Designing a nanobody against a high potential iron-sulfur protein

A phenylalanine on a surface loop offers a binder a broad aromatic face on the high potential iron-sulfur protein from Rhodanobacteraceae. The site around it combines polar and nonpolar loop residues with a helical patch of alanine and leucine. Every structure here is computed, and every outcome is inferred from those models rather than measured.

Target sequence: MRASAAGLPHLSPTDPAAQALGYVEDTAQVDQAKYPNHKPSQDCSNCNFYRGAAGAPWGPCQLFPGKDVNAKGWCSAHATRK

Starting nanobody: QLQLVESGGGLVQAGGSLRLSCTASGSTDFSGWFRQGPGKEREFVASIFSDSGRTYYVDSVKGRFTISRDNAKNTLYLQMNSLKSEDTAVYYCAAVDEYDDDYILHWGKGTRVTVSS

Structure prediction before any mutation:
């Protein structure tokens, strides 16, 4: 069953892939001691892997096939658009 | 377009080892391994970034699998030790072309790994 208007189930922070990459649903929740390269300005909405529509709260990410990620989320594989 | 060719899959007994290789037709930025077990979705296993060399692994493979790359050969490796039956899957190489403005993740066709008890 789809969980959002984008049509894919939401990635859970407890999924093994989410845990491997340190995914959180809100970039403000990132443990800075564990991820010292994290910047508060980084989130999925400005990540090169993100494929969600502008303004949508959830959207697909190439690193998590079959799942939508929170646009305000973050993971340690974040690739900031230049 | 970036092409990725995996090799090294096969049948191995539990506790054994295999080394997977993935040769890319060009330089990559992100590269990693995913796997798809029977009846499951394709899921992340390990990744490595070319610029930092930083690696990430799912917990179920930590200490047993090692991802590495040889930039001169455009080749990504996955050394799999202490294999378990739950590691049985088709393993896919995935990578982004270093110079692709669209940052599209490309996939290989996969190589099958079967771990027997």

Residues are numbered sequentially along each chain, without an antibody numbering scheme. In the starting model, binder Phe30, Phe49 and Tyr103 gather around that phenylalanine, the target's own Phe49. Binder Phe44, Tyr56 and Val58 cover the helical patch at target Ala20 and Leu21, while the binder loop from Asp102 to Leu105 makes backbone hydrogen bonds to target Arg51 and Gln62. Each variant is made from, and compared with, the best design so far, called the incumbent. All changes are in the binder.

1. Tyr56Thr is combined with Tyr99Asp. Tyr56 lies against target Leu21 and Ser76 and hydrogen-bonds to the Ser76 backbone, whereas Tyr99 has no lasting contact. Predicted binding is improved, and the variant becomes the incumbent. Thr56 rests on target Ala20 and Leu21, and Asp99 stays unengaged. A compact, branched side chain may suit the helical patch, although either change could be responsible.

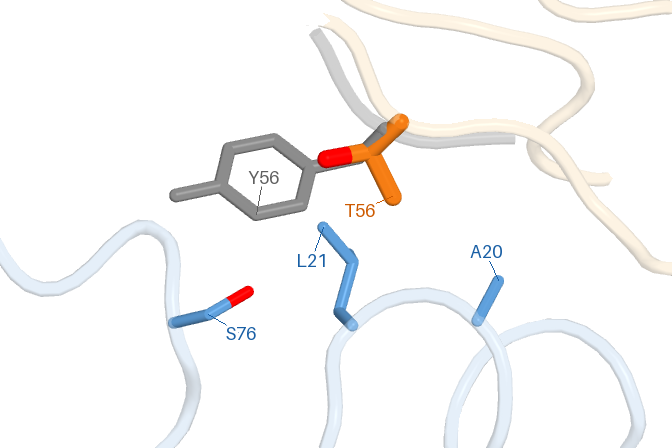
Tyr56Thr, with the old side chain in gray, the new one in orange and target Ala20, Leu21 and Ser76 in blue. The close-ups each come from a single predicted structure, whose polar contacts are dashed; the text counts only contacts that most of the models share.

2. Ile104Gly and Leu105Val shorten neighbouring side chains. Ile104 grazes target Arg51 and Gln62, while Leu105 leans on Gln62 and makes a backbone hydrogen bond to it. The variant ranks far lower and yields no reliable model of the complex. Glycine may loosen the loop, and valine may lack the reach of leucine.

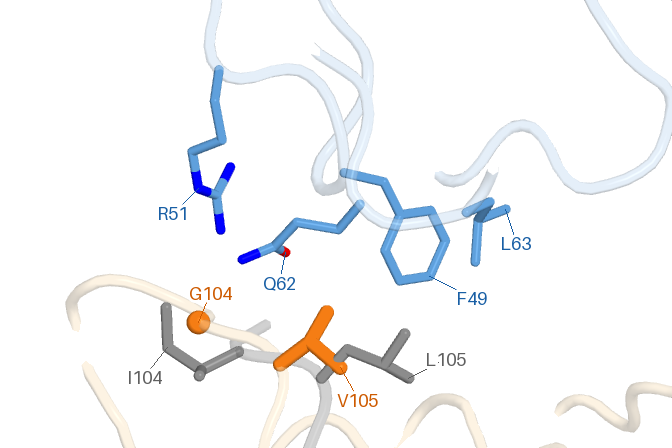
Ile104Gly and Leu105Val beside target Phe49, Arg51, Gln62 and Leu63.

3. Ile104Leu alone alters the residue that brushes target Arg51 and Gln62. The change is predicted to be advantageous and is carried forward. Leu104 touches the same residues just as lightly, but binder Arg42 now meets target Pro65. Moving the side-chain branch away from the backbone may let the loop settle more comfortably.

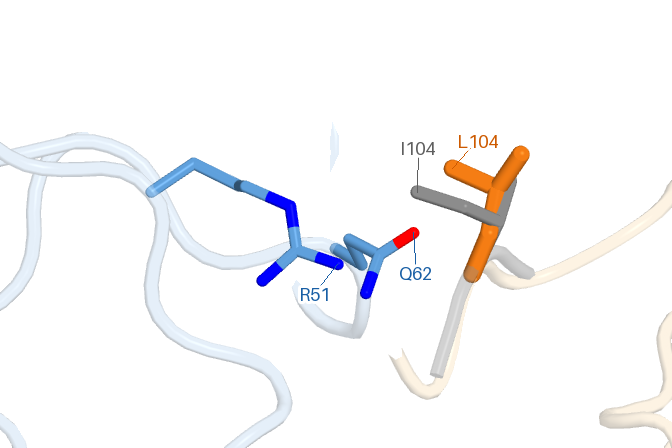
Ile104Leu with target Arg51 and Gln62.

4. Asp29Tyr and Asp97Glu replace two aspartates, neither in steady contact with the target. Predicted binding is reduced. The new residues also find no consistent partner, so the contacts do not explain the loss.

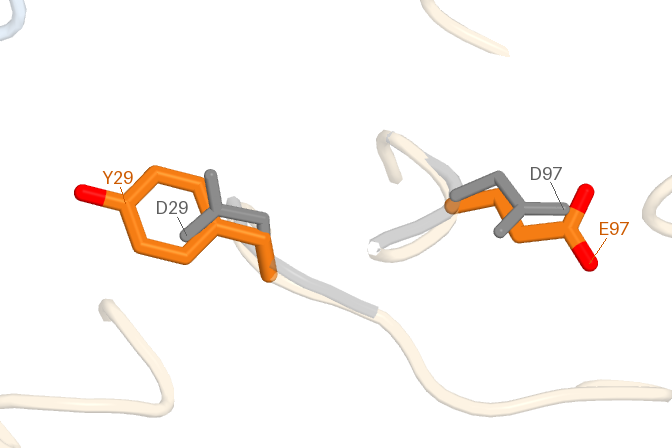
Asp29Tyr and Asp97Glu, with no target residue near enough to draw.

5. Phe49Tyr adds a hydroxyl to the binder ring resting on target Ala77, and Thr56Tyr enlarges the residue on target Ala20 and Leu21. The pair is predicted to destabilize the complex greatly. Tyr49 stays on Ala77 and hydrogen-bonds to its backbone. Tyr56 recovers its original contacts, but binder Arg54 loses a hydrogen bond to the target Ser76 backbone. Tyrosine may displace arginine there, so a new hydrogen bond need not be a net gain.

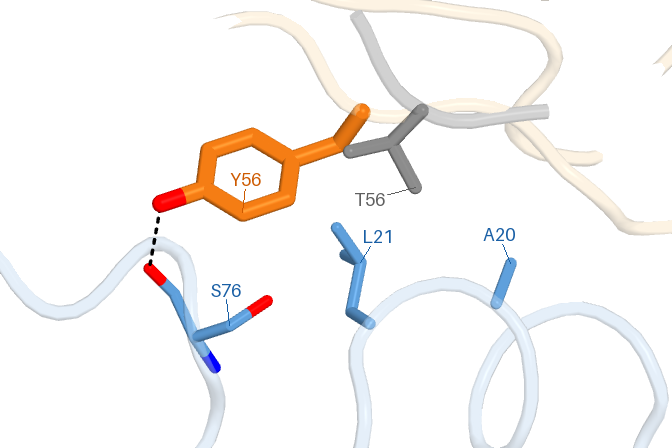
Thr56Tyr beside target Ala20, Leu21 and Ser76.

6. Thr55Ile puts a nonpolar side chain at a position with no persistent target contact. Predicted binding is essentially unchanged, and the incumbent keeps threonine. Ile55 is equally uninvolved, which probably accounts for the indifference.

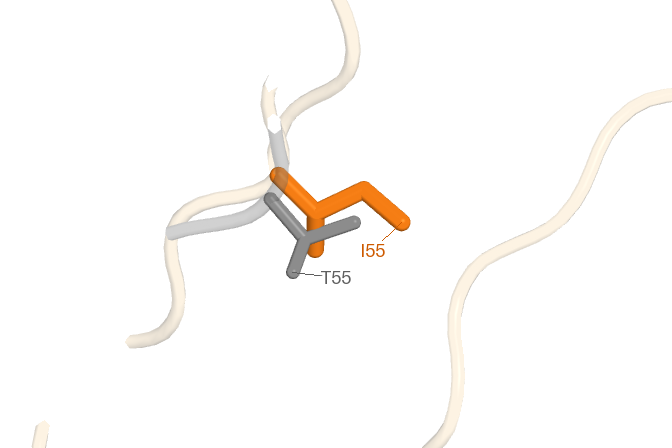
Thr55Ile, with no target residue close enough to show.

7. Phe30Tyr accompanies Tyr103Arg. Phe30 sits against target Phe49 and Leu63; Tyr103 covers target Asn48, Phe49 and Ala79 and makes a backbone hydrogen bond to Gln62. This variant ranks much lower. The binder shifts, Tyr30 loses Leu63, and Arg103 instead reaches target Lys82 and makes a backbone hydrogen bond to Asn48. Binder Asp102 and Leu105 lose their backbone bonds to the target, suggesting that the original rings help hold this loop in place.

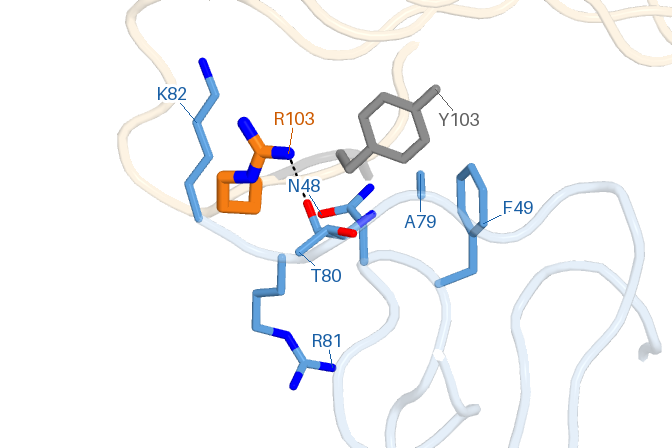
Tyr103Arg among target Asn48, Phe49, Ala79, Arg81 and Lys82.

8. Phe30Trp enlarges the ring on target Phe49 and Leu63, and Leu105Gln makes the residue against target Gln62 polar. Together they are predicted to be severely damaging. The binder can no longer be placed with confidence; crowding at position 30 or lost nonpolar packing at 105 could each contribute.

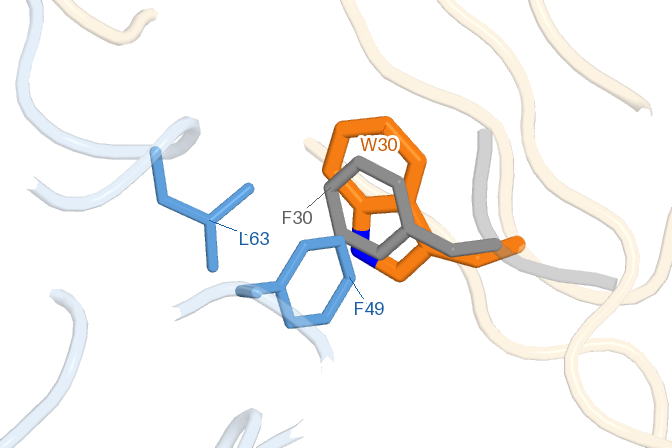
Phe30Trp, overlaid on the incumbent's pose, with target Phe49 and Leu63.

9. Leu105Asn singles out the leucine that lies against target Gln62 and bonds to it through the backbone. Predicted binding is greatly reduced, and no dependable arrangement emerges. Asparagine offers the same backbone groups, so the leucine side chain probably supplies nonpolar packing that a small amide cannot.

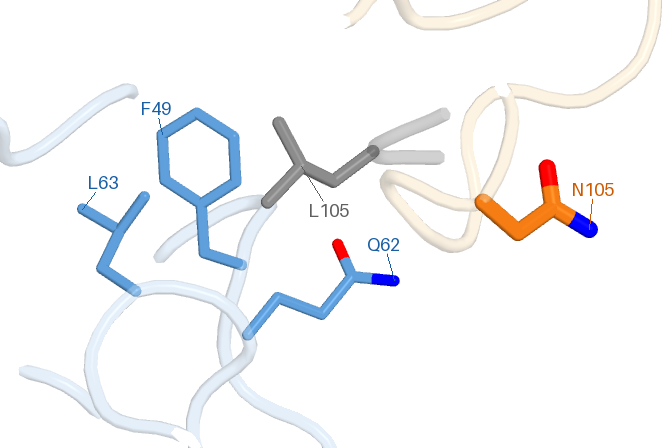
Leu105Asn near target Phe49, Gln62 and Leu63.

10. Phe49Leu removes the binder ring on target Ala77, while Tyr103Phe removes the hydroxyl from the ring over target Asn48, Phe49 and Ala79. The variant ranks far below the incumbent, with its placement uncertain. Both changes preserve hydrophobic character, so ring shape at 49, the hydroxyl at 103, or both may matter.

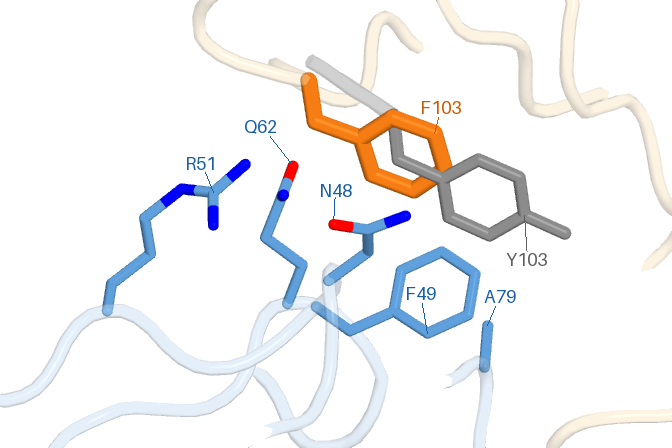
Tyr103Phe with target Asn48, Phe49, Arg51, Gln62 and Ala79.

11. Asp101Tyr replaces a residue that skims target Asn48, and Leu105His replaces the leucine on target Gln62. The complex is predicted to be strongly destabilized, and its contacts cannot be assigned reliably. Losing leucine could suffice, as it does with asparagine, though Tyr101 may add to the cost.

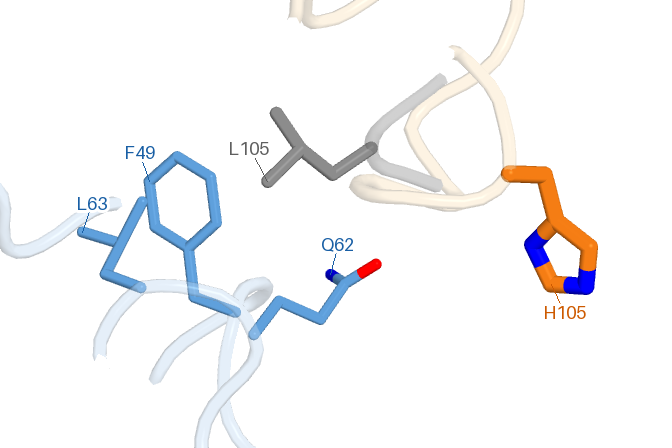
Leu105His, superimposed on the incumbent's pose, beside target Phe49, Gln62 and Leu63.

12. Asp102Ser removes the charge from a residue whose backbone hydrogen-bonds to target Arg51. The change is predicted to be tolerated, but it is not adopted. Ser102 keeps the bond, plausibly because a main-chain interaction does not need the carboxylate.

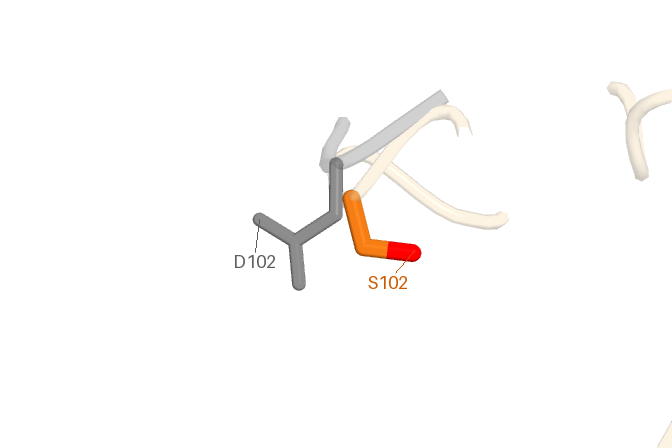
Asp102Ser, with no target residue within drawing range.

13. Phe30Ser takes away the ring on target Phe49 and Leu63, and Leu104Ile restores isoleucine at the fringe of target Arg51 and Gln62. Predicted binding is sharply reduced, leaving no trustworthy pose. The second change undoes an earlier gain, and serine is probably too small and polar to cover the hydrophobic pair.

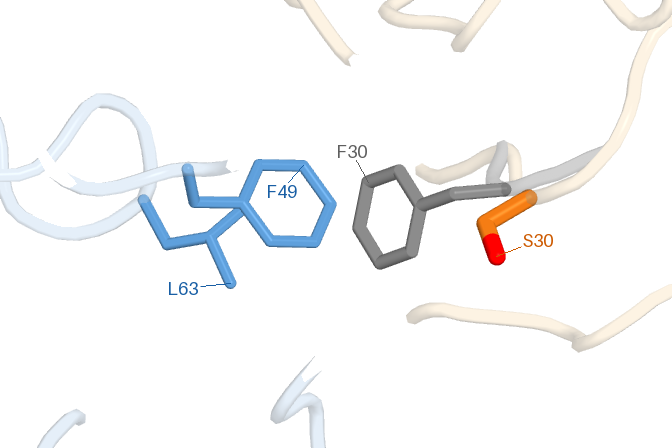
Phe30Ser, laid onto the incumbent's pose, with target Phe49 and Leu63.

14. Thr56Tyr is paired with Val96Ala. The threonine touches target Ala20 and Leu21, and the valine touches target Phe49. The combination ranks far lower. Ala96 retains its contact and Tyr56 lies on target Leu21 and Ser76, but binder Arg54 again loses its bond to Ser76. That recurrence casts suspicion on the tyrosine without isolating it.

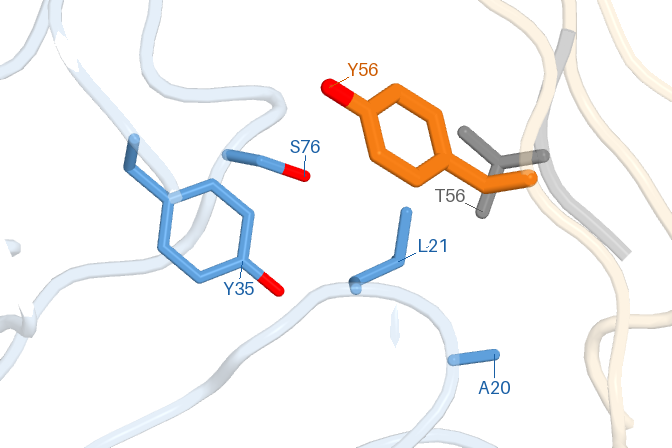
Thr56Tyr among target Ala20, Leu21, Tyr35 and Ser76.

15. Asp101Asn neutralizes the residue lightly touching target Asn48, and Leu105Ser shrinks the one against target Gln62. The pair is predicted to be highly damaging. No convincing complex is modelled, consistent with a need for leucine's size and nonpolar surface at 105, though the effect of Asn101 cannot be separated.

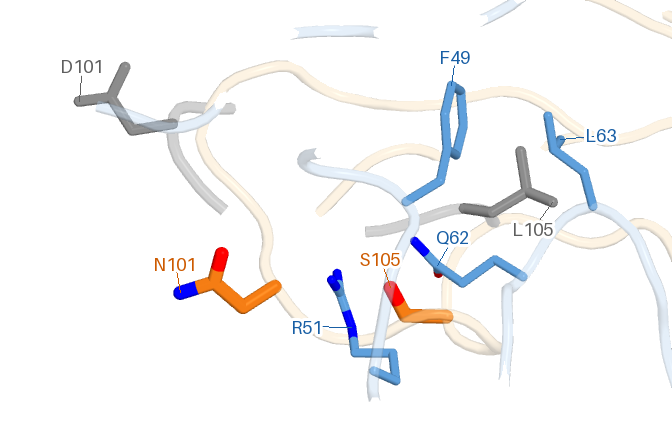
Asp101Asn and Leu105Ser, overlaid on the incumbent's pose, with target Phe49, Arg51, Gln62 and Leu63.

16. Phe30Tyr, now alone, adds a hydroxyl to the ring on target Phe49 and Leu63. The variant ranks lower. The pose moves: binder Tyr30 and Phe34 both lose target Leu63, binder Arg42 leaves target Pro65, and binder Phe49 slides from target Ala77 to Ala79. New polar links, from binder Arg54 to the target His78 backbone and from binder Asp59 to target Lys34, apparently fail to compensate. The hydroxyl likely fits poorly in these nonpolar surroundings.

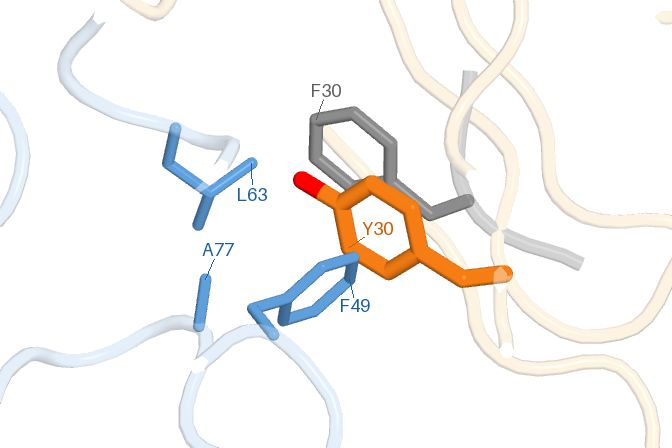
Phe30Tyr beside target Phe49, Leu63 and Ala77.

17. Arg54Phe replaces the hydrogen-bond donor to the target Ser76 backbone, and Tyr103Ala removes the ring on target Asn48, Phe49 and Ala79. Predicted binding is much reduced. Phe54 only brushes Ser76, Ala103 makes just a backbone hydrogen bond to Asn48, and binder Asp102 loses its bond to target Arg51. Lost packing and lost polar anchoring probably both contribute.

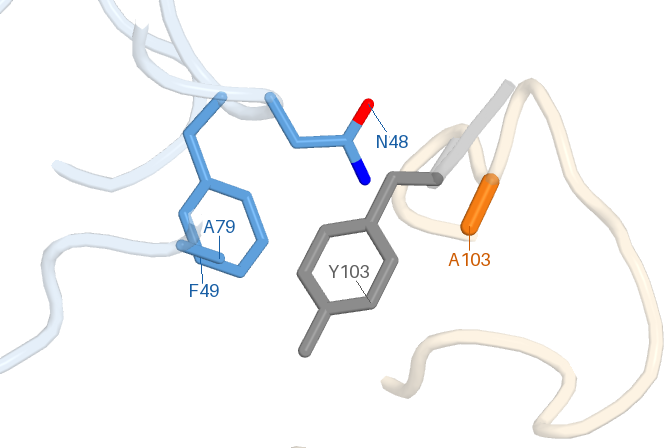
Tyr103Ala with target Asn48, Phe49 and Ala79.

18. Asp29Tyr alters a residue without a regular target partner, while Thr56Tyr alters the one on target Ala20 and Leu21. The changes are predicted to destabilize the complex severely. Tyr29 remains unengaged, Tyr56 meets target Leu21 and Ser76, and the binder shifts. Its Arg54 loses Ser76, and its Tyr103 leaves target Phe49 and Ala79. Bulk at 56 again seems the likelier cause.

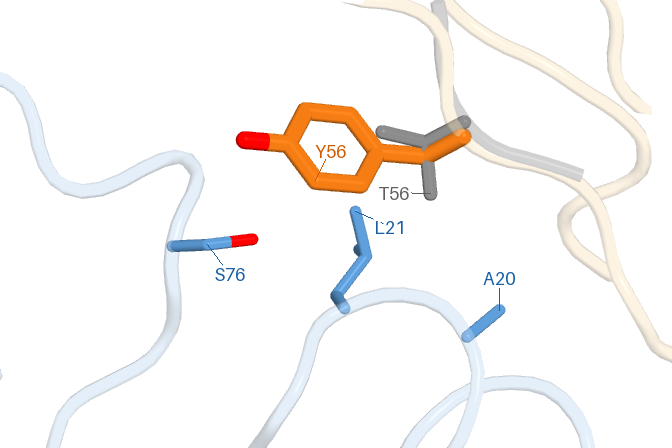
Thr56Tyr with target Ala20, Leu21 and Ser76.

19. Asp29Tyr is combined with Val96Ala. The aspartate has no steady contact, and the valine rests on target Phe49. The variant ranks higher and becomes the incumbent. Ala96 still touches Phe49, while Tyr29 now hydrogen-bonds to target Asn48 and covers target Phe49 and Ala79. Binder Tyr103 gives up those two residues and gains target Arg81, and binder Phe30 adds target Ala77. Since Tyr29 fails to engage in both variants that retain Val96, the smaller alanine may make room for it.

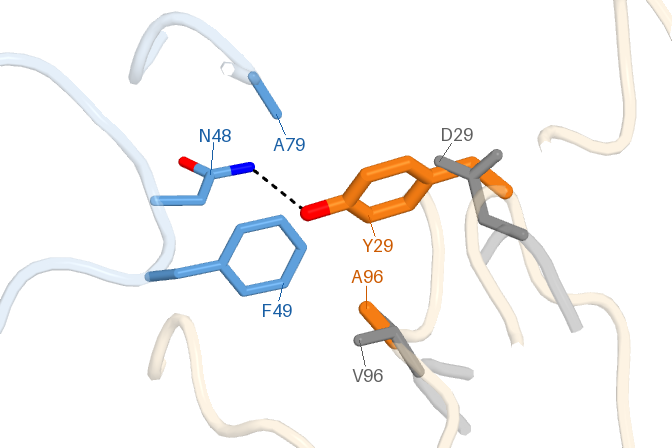
Asp29Tyr and Val96Ala beside target Asn48, Phe49 and Ala79.

This variant is the best design overall, carrying Asp29Tyr, Tyr56Thr, Val96Ala, Tyr99Asp and Ile104Leu. It ranks far higher than the start, and its interface is predicted with confidence.

Final sequence: QLQLVESGGGLVQAGGSLRLSCTASGSTYFSGWFRQGPGKEREFVASIFSDSGRTTYVDSVKGRFTISRDNAKNTLYLQMNSLKSEDTAVYYCAAADEDDDDYLLHWGKGTRVTVSS

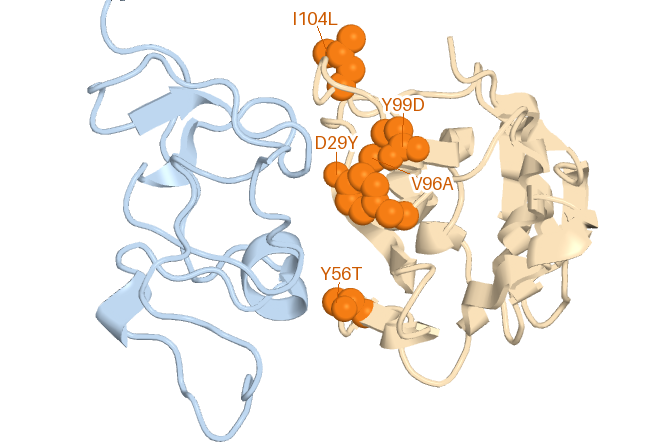
The final complex, with the target in pale blue, the binder in pale orange and side chains that differ from the start as orange spheres.

The predictions favor a binder that surrounds target Phe49 with closely fitted aromatic and aliphatic side chains. The clearest preferences are for phenylalanine at binder position 30, where even an added hydroxyl is unfavorable, and leucine at 105, which contacts target Phe49 and Gln62. Tyrosine at 29 is favored together with alanine at 96, and leucine is preferred to isoleucine at 104. Binder Phe49, Arg54 and Tyr103 appear worth keeping, although none is changed in isolation.

At target Ala20 and Leu21, the models favor a compact threonine at binder position 56, which seems to leave binder Arg54 free to bond to the target Ser76 backbone. Binder position 55 tolerates isoleucine, and 102 tolerates serine with its backbone bond intact. The changes to avoid, on these predictions, are tyrosine at 56, smaller or polar residues at 105, and substitutions that gain polar contacts at the expense of packing around target Phe49 and Leu63.